Client: The target is a CGCGG family rSAM-modified RiPP protein from Halobacteria, or possibly one domain of it: MSTRDQQSDTERTAASETDESLPSFLDGDHDASWSANLERERYADDRETLIEHALAAIGRTDADYHVNLVTHPNHGTPEEYLEAPIHDHYPDAEASVVDQCGCGGYVYRVQQ

The starting minibinder is: SEIMRILRDIREFVERITDPKARKLKRILLRLIEETMQAAEAGVGDAEISDLIHDIINLAYKWGFDKVADGILSILGEN

Folding the sequences together gives this model.
Amino acid sequence: MSTRDQQSDTERTAASETDESLPSFLDGDHDASWSANLERERYADDRETLIEHALAAIGRTDADYHVNLVTHPNHGTPEEYLEAPIHDHYPDAEASVVDQCGCGGYVYRVQQ
Amino acid sequence: SEIMRILRDIREFVERITDPKARKLKRILLRLIEETMQAAEAGVGDAEISDLIHDIINLAYKWGFDKVADGILSILGEN
């Protein structure tokens, strides 16, 4: 009768889109260099959350070490959308793309 | 599969490590890589496999073998 029933099943599945708790890599501080997985599907269409978690990852990294922000390719090169927010929040941080081998991931290394 | 190719490339890279100071880390990483490959073959999704690869990278960093961690990360960044 109504497409609403089919939409209801789809909506129930889509209801799991509710933001989960913070990713486990943000649960504590890092006293060594590390790699933050920002390539997860949750980031594919959510640049704002990717930026938020990138800034949080930098903040949880000891100043003697770096974090590798492994960013989702949907957003283009990380310099285009992460450089300004990082500079605004961490004026002394140095950031560069350190790996562009192949067509896939971008590795944006940040050292405060 | 693409993730299996990535895992095989990571294993080959780790197998080539000859630094005697890294001998214990090498053994641990090869075991973790093998377990990750078994999980991928058993149908564990690519997202979870990617997280396991990041755990492997972060273990190498934690042990102070940054060049090993960077090498694995470089392989993960390829398609």

Consultant: All structures and binding effects here are computed, not measured.

Client: Does the E78N variant still hold onto the target as well as the starting design?

Consultant: Yes, it is predicted to hold on even better, and it becomes the incumbent. Glu78, in the binder's fourth helix, only grazes target Cys101, while Asn78 lightly touches target Asp99, Gln100 and Cys101. Such faint contacts explain little, though removing a negative charge near Asp99 may help.

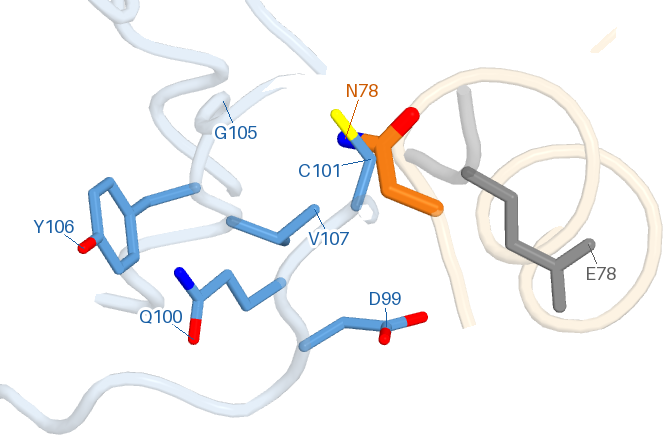
E78N near target Asp99, Gln100 and Cys101, with the old side chain in gray, the new one in orange and target residues in blue. The close-ups each come from a single predicted structure, whose polar contacts are dashed; the text counts only contacts that most of the models share.

Client: How does D51L affect affinity?

Consultant: Predicted affinity falls sharply. Asp51, in the binder's third helix, hydrogen-bonds to target Asn37 and lies against target Arg40, forming a salt bridge. Leucine is similar in size but can make neither polar interaction, which may be why the variant has no reliable placement on the target.

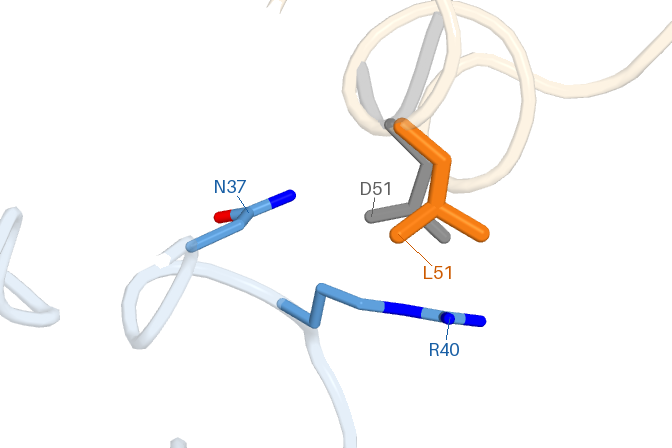
D51L overlaid on the incumbent's pose, beside target Asn37 and Arg40.

Client: Hypothetically, would H54M make binding worse or better?

Consultant: Much worse, by prediction. His54, in the binder's third helix, rests against target Asn37 and Val70 and hydrogen-bonds to target Ser35. Methionine keeps the packing but loses that bond, and binder Ser50 loses its bond to Asn37 too. Filling the space is apparently not enough.

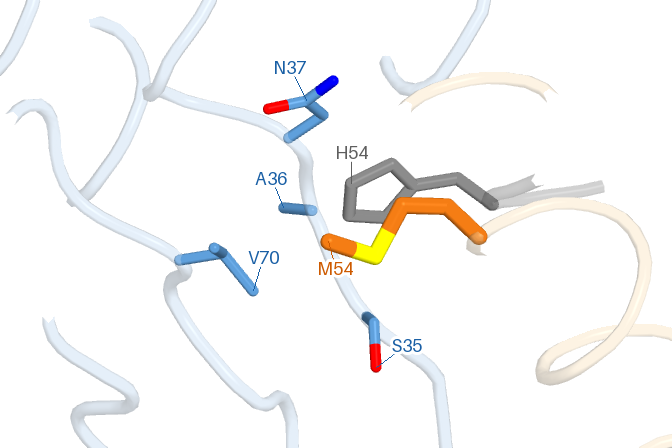
H54M beside target Ser35, Asn37 and Val70.

Client: Would the binder bind better or worse after H54Y, D70K and N79K?

Consultant: Far worse, the predictions suggest, with no convincing bound arrangement. Besides replacing His54, this design reverses the charge of binder Asp70, a fourth-helix residue that forms a salt bridge with target Arg109. The binder's terminal Asn79 only brushes target Asp99. A bulkier ring at 54 or repulsion at 70 could hurt, but their effects cannot be separated here.

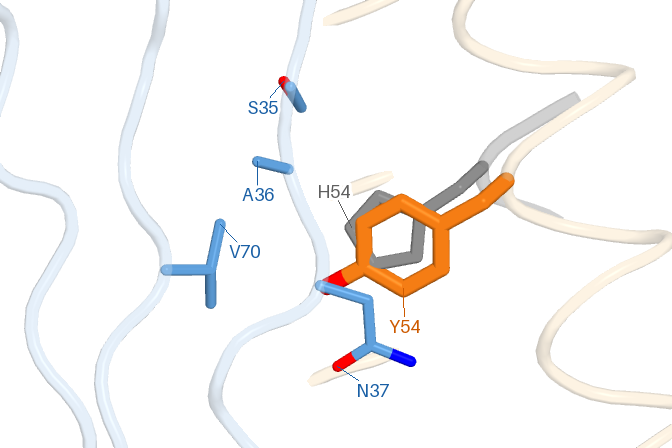
H54Y with target Ser35, Asn37 and Val70.

Client: What affinity change is expected from I57V, N78Y and N79D?

Consultant: A large decrease is expected, and no dependable complex emerges. In the incumbent, all of these make light contact: Ile57 with target Ser35, Asn78 with target Asp99 through Cys101, and Asn79 with Asp99. Those touches hardly explain the loss, although a large ring and an added negative charge near Asp99 might fit poorly.

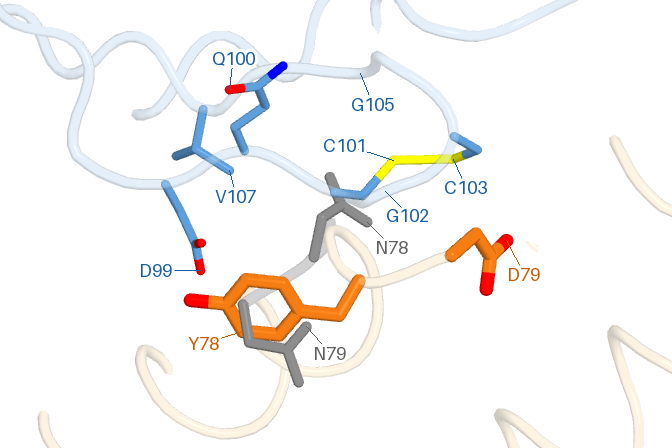
N78Y and N79D overlaid on the incumbent's pose, near target Asp99, Gln100 and Cys101.

Client: With S50N, N58D and G77A, does the binder hold on as well as before?

Consultant: Yes, about as well in the predictions, so the incumbent stays. Binder Asn50 gives up serine's hydrogen bond to target Asn37. Binder Asp58, like the asparagine it replaces, sits against target Trp34 and bonds to the backbone of target Ser35, and it adds a bond to that serine's side chain. Binder Ala77 presses against target Asp99 where glycine only skims the surface, and binder Asn78 gains a hydrogen bond to Asp99. Gains and losses may cancel.

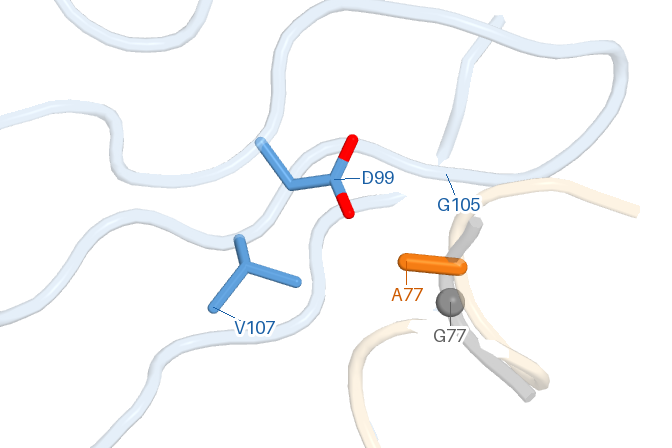
G77A near target Asp99, Gly105 and Val107.

Client: What do D51W, H54S and L73F do to affinity?

Consultant: Computed affinity drops steeply, and the binder's position becomes uncertain. Tryptophan cannot reproduce Asp51's salt bridge to target Arg40, and serine is probably too short to pack as His54 does. Leu73, in the binder's fourth helix, nestles against target Asn68 and Val107, where phenylalanine may be too bulky. No single mutation can be assigned the blame.

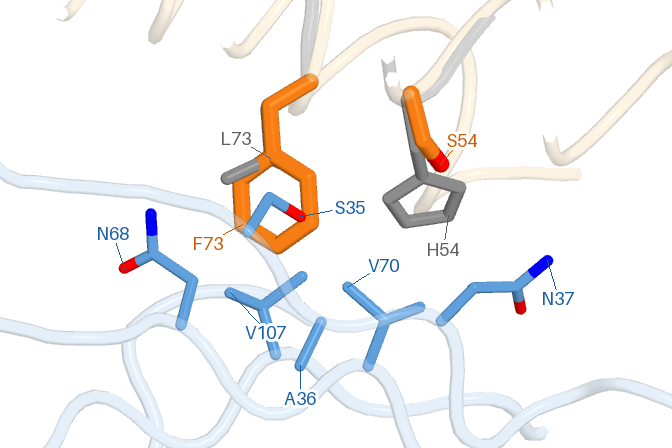
L73F and H54S overlaid on the incumbent's pose, with target Ser35, Asn37, Asn68, Val70 and Val107.

Client: Would N58L alone make this a worse binder or a better one?

Consultant: A far worse one, as modelled, with no trustworthy docking. Leucine might still lie against target Trp34, but it cannot make Asn58's hydrogen bond to the backbone of target Ser35. Since aspartate keeps that bond and is tolerated alongside other mutations, this third-helix position seems to need a small polar side chain.

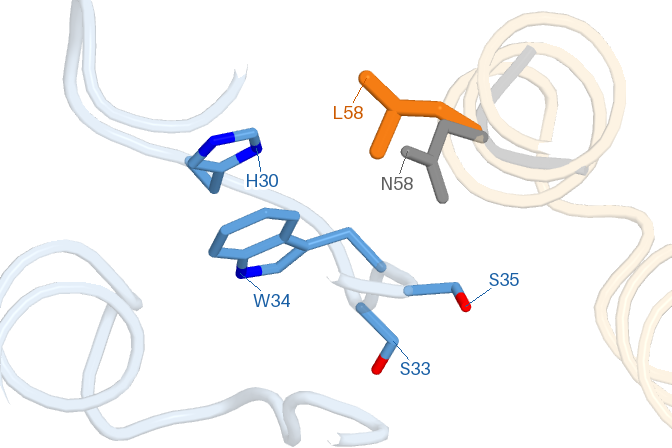
N58L overlaid on the incumbent's pose, beside target Ser33, Trp34 and Ser35.

Client: Is binding better or worse after Y61M?

Consultant: Predicted binding is much worse, and no clear bound position is found. Tyr61, further along the binder's third helix, lays its ring against target Ser33 and Trp34 and hydrogen-bonds to target Asn68. Methionine has neither the flat ring nor the hydroxyl, and either loss could matter.

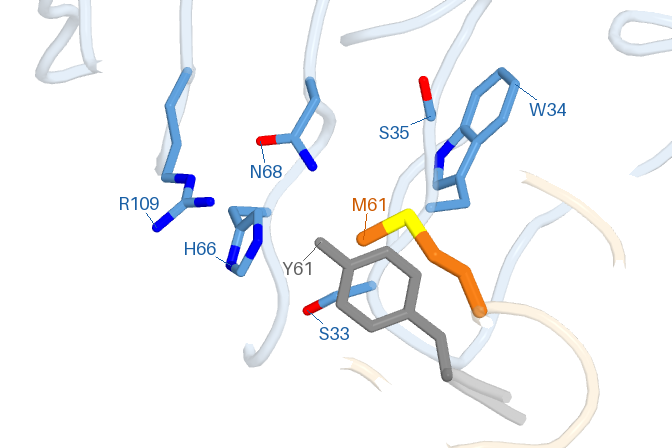
Y61M among target Ser33, Trp34 and Asn68.

Client: What is the expected affinity change for K62M?

Consultant: A predicted decrease. Lys62, in the binder's third helix, forms a salt bridge with Asp31 in a target loop, whereas methionine merely grazes target Ala32. Both side chains are long and flexible, so the positive charge is probably what counts.

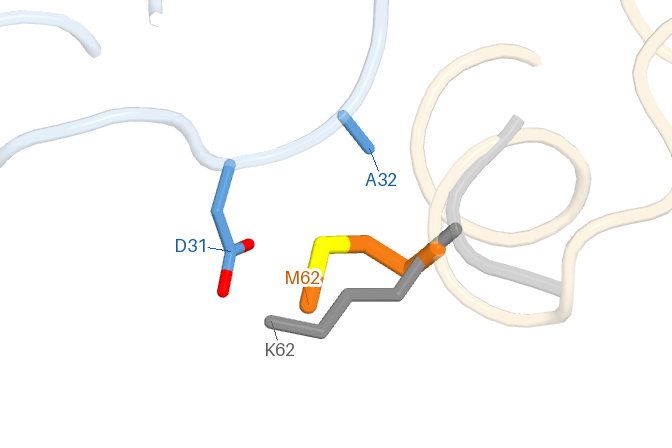
K62M near target Asp31 and Ala32.

Client: Does the D70F variant hold onto the target as well as the incumbent?

Consultant: No, it is predicted to hold on less well. Phenylalanine leans against target Val98 and Arg109, and binder Asn58 gains a hydrogen bond to target Ser35, but the salt bridge to Arg109 is gone. The new contacts apparently do not make up for the charge pair.

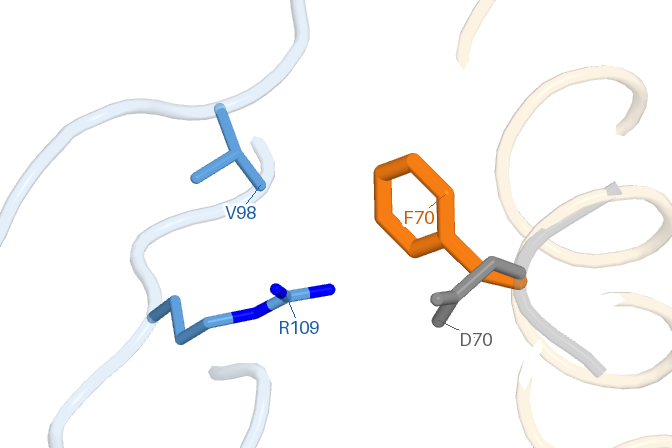
D70F beside target Val98 and Arg109, with the incumbent overlaid on the new pose.

Client: How would you assess the effect of H54R on affinity?

Consultant: Modelled affinity decreases greatly, and the variant lacks a credible binding mode. Arginine can donate hydrogen bonds, but it is long and charged. It probably cannot bond to target Ser35 while fitting against target Asn37 and Val70 as the compact histidine ring does.

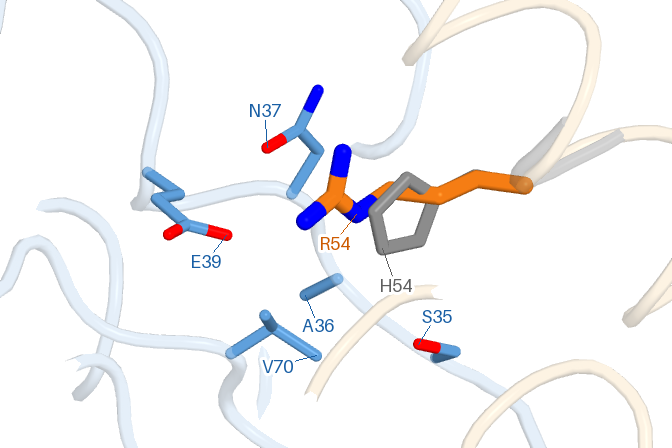
H54R overlaid on the incumbent's pose, with target Ser35, Asn37, Glu39 and Val70.

Client: Would E35R make binding worse or better?

Consultant: Neither, according to the predictions, so it is not carried forward. The binder's position 35 lies in its second helix, and neither glutamate nor arginine makes lasting contact with the target. That likely explains why even a charge reversal matters so little.

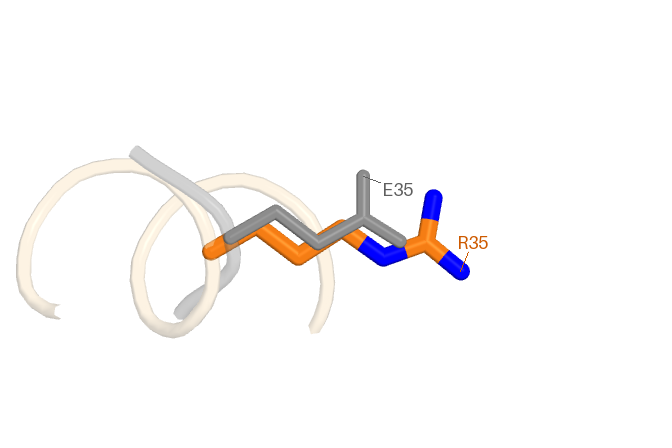
E35R on the binder, with no target residue close enough to draw.

Client: Would the binder do better or worse after A47E?

Consultant: Far better, by prediction, and this design becomes the incumbent. Ala47, near the start of the binder's third helix, scarcely reaches target Arg40. Glutamate lies along target Arg40 and Glu41, forming a salt bridge with the former and a hydrogen bond to the backbone of the latter. These gains seem to outweigh the nearness of Glu41's negative charge.

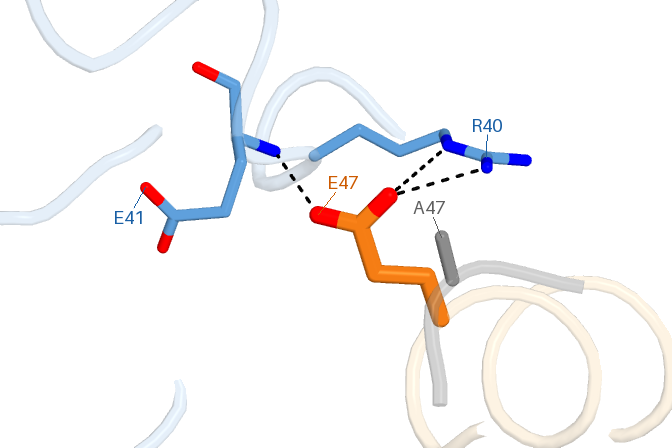
A47E beside target Arg40 and Glu41.

Client: What change in affinity should I expect from N58L, D70Q and G77N?

Consultant: A large computed decrease, with no well-defined complex. Leucine again removes the bond to target Ser35's backbone, glutamine lacks the charge to pair with target Arg109, and asparagine adds bulk where binder Gly77 skims the target around Cys101 and Cys103. N58L alone is very damaging in the previous incumbent, so it may suffice here.

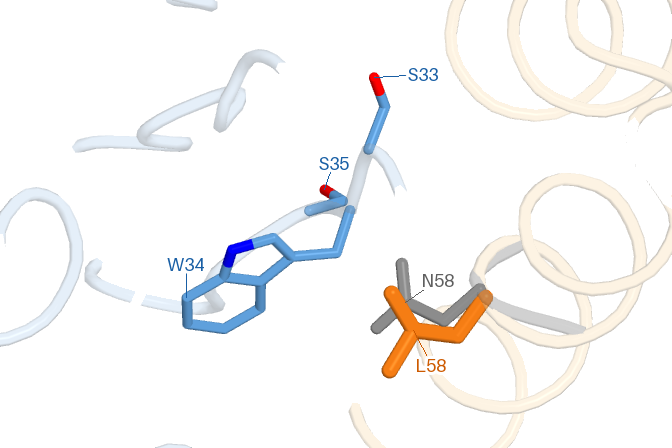
N58L overlaid on the incumbent's pose, near target Ser33, Trp34 and Ser35.

Client: Does the binder keep its hold with H54L?

Consultant: No, its predicted hold is much weaker. Leucine still meets target Asn37 but loses histidine's bond to target Ser35 and its contact with target Val70. Elsewhere, binder Glu47 and Asp51 stop packing against target Glu41 and Arg40 respectively, and binder Ser50 loses its bond to Asn37, while binder Tyr61 gains contact with target His66. This suggests that His54 helps seat the whole helix.

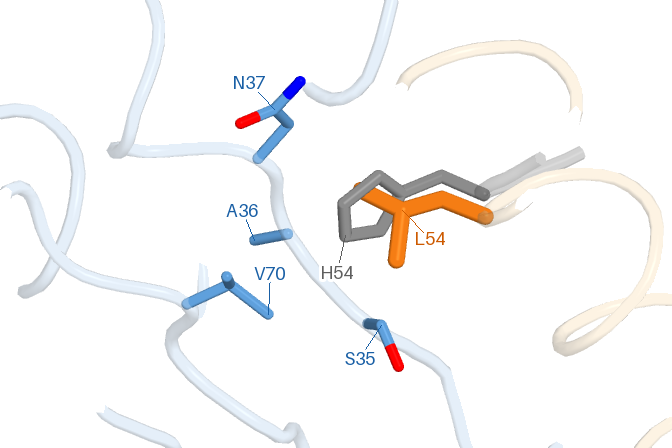
H54L beside target Ser35, Asn37 and Val70.

Client: What is the effect of I28E, G45P and E48D on affinity?

Consultant: Predicted affinity increases, making this the incumbent. In the binder's third helix, Glu48 has no persistent target contact, but the shorter Asp48 forms a salt bridge with target Arg40. Binder Glu47 gains a backbone hydrogen bond to Arg40 and is no longer close to target Glu41's charge, although binder Ser50 loses its bond to target Asn37. Binder positions 28, in the second helix, and 45, in a loop, have no regular contact before or after. The salt bridge is a plausible cause, and proline may stiffen the loop, but no mutation is isolated.

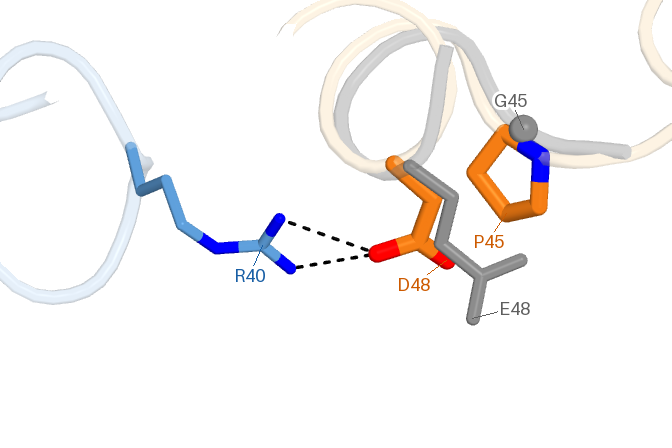
E48D and G45P with target Arg40.

Client: Would binding be better or worse after H54N, Y61E and G77S?

Consultant: Far worse, as computed, with no reliable fit to the target. The design removes His54's ring from target Asn37 and Val70 and Tyr61's ring from target Ser33 and Trp34. It also adds a side chain where binder Gly77 brushes target Asp99, Cys101 and Val107. The single mutations at 54 and 61 make those positions likely culprits, though each one's share is unknown.

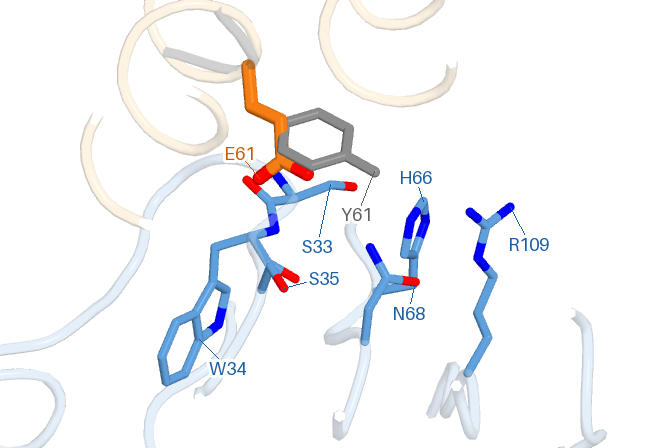
Y61E overlaid on the incumbent's pose, among target Ser33, Trp34 and Asn68.

Client: Which design comes out best overall?

Consultant: The one carrying E78N, A47E, I28E, G45P and E48D. It is predicted to bind far better than the start, with a confidently modelled interface. Its sequence is: SEIMRILRDIREFVERITDPKARKLKRELLRLIEETMQAAEAGVPDEDISDLIHDIINLAYKWGFDKVADGILSILGNN

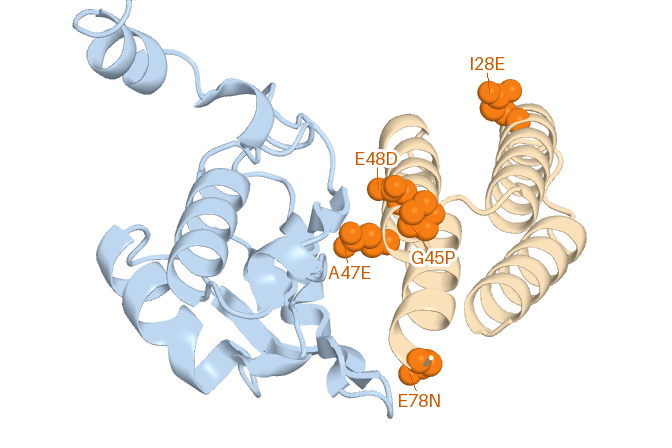
The final complex, with the target in pale blue, the binder in pale orange and side chains that differ from the start as orange spheres.

Client: What does this target want from a binder?

Consultant: The predictions favor a helix that combines packing with hydrogen bonds along the target strand from Trp34 to Asn37. On the binder, that means histidine at 54, a small polar residue such as asparagine or perhaps aspartate at 58, and tyrosine at 61. Binder Leu73 adds packing from the neighboring helix, though it is never changed alone.

Around that center, they favor complementary charges: binder Glu47, Asp51 and probably Asp48 facing target Arg40, binder Lys62 facing target Asp31, and binder Asp70 facing target Arg109. At binder position 78, neutral asparagine is preferred to glutamate, while binder Ser50's hydrogen bond appears dispensable.

They argue against replacing His54, where every substitute tried fares badly, and against trading hydrogen bonds or salt bridges for purely hydrophobic side chains at binder positions 51, 58, 61, 62 and 70.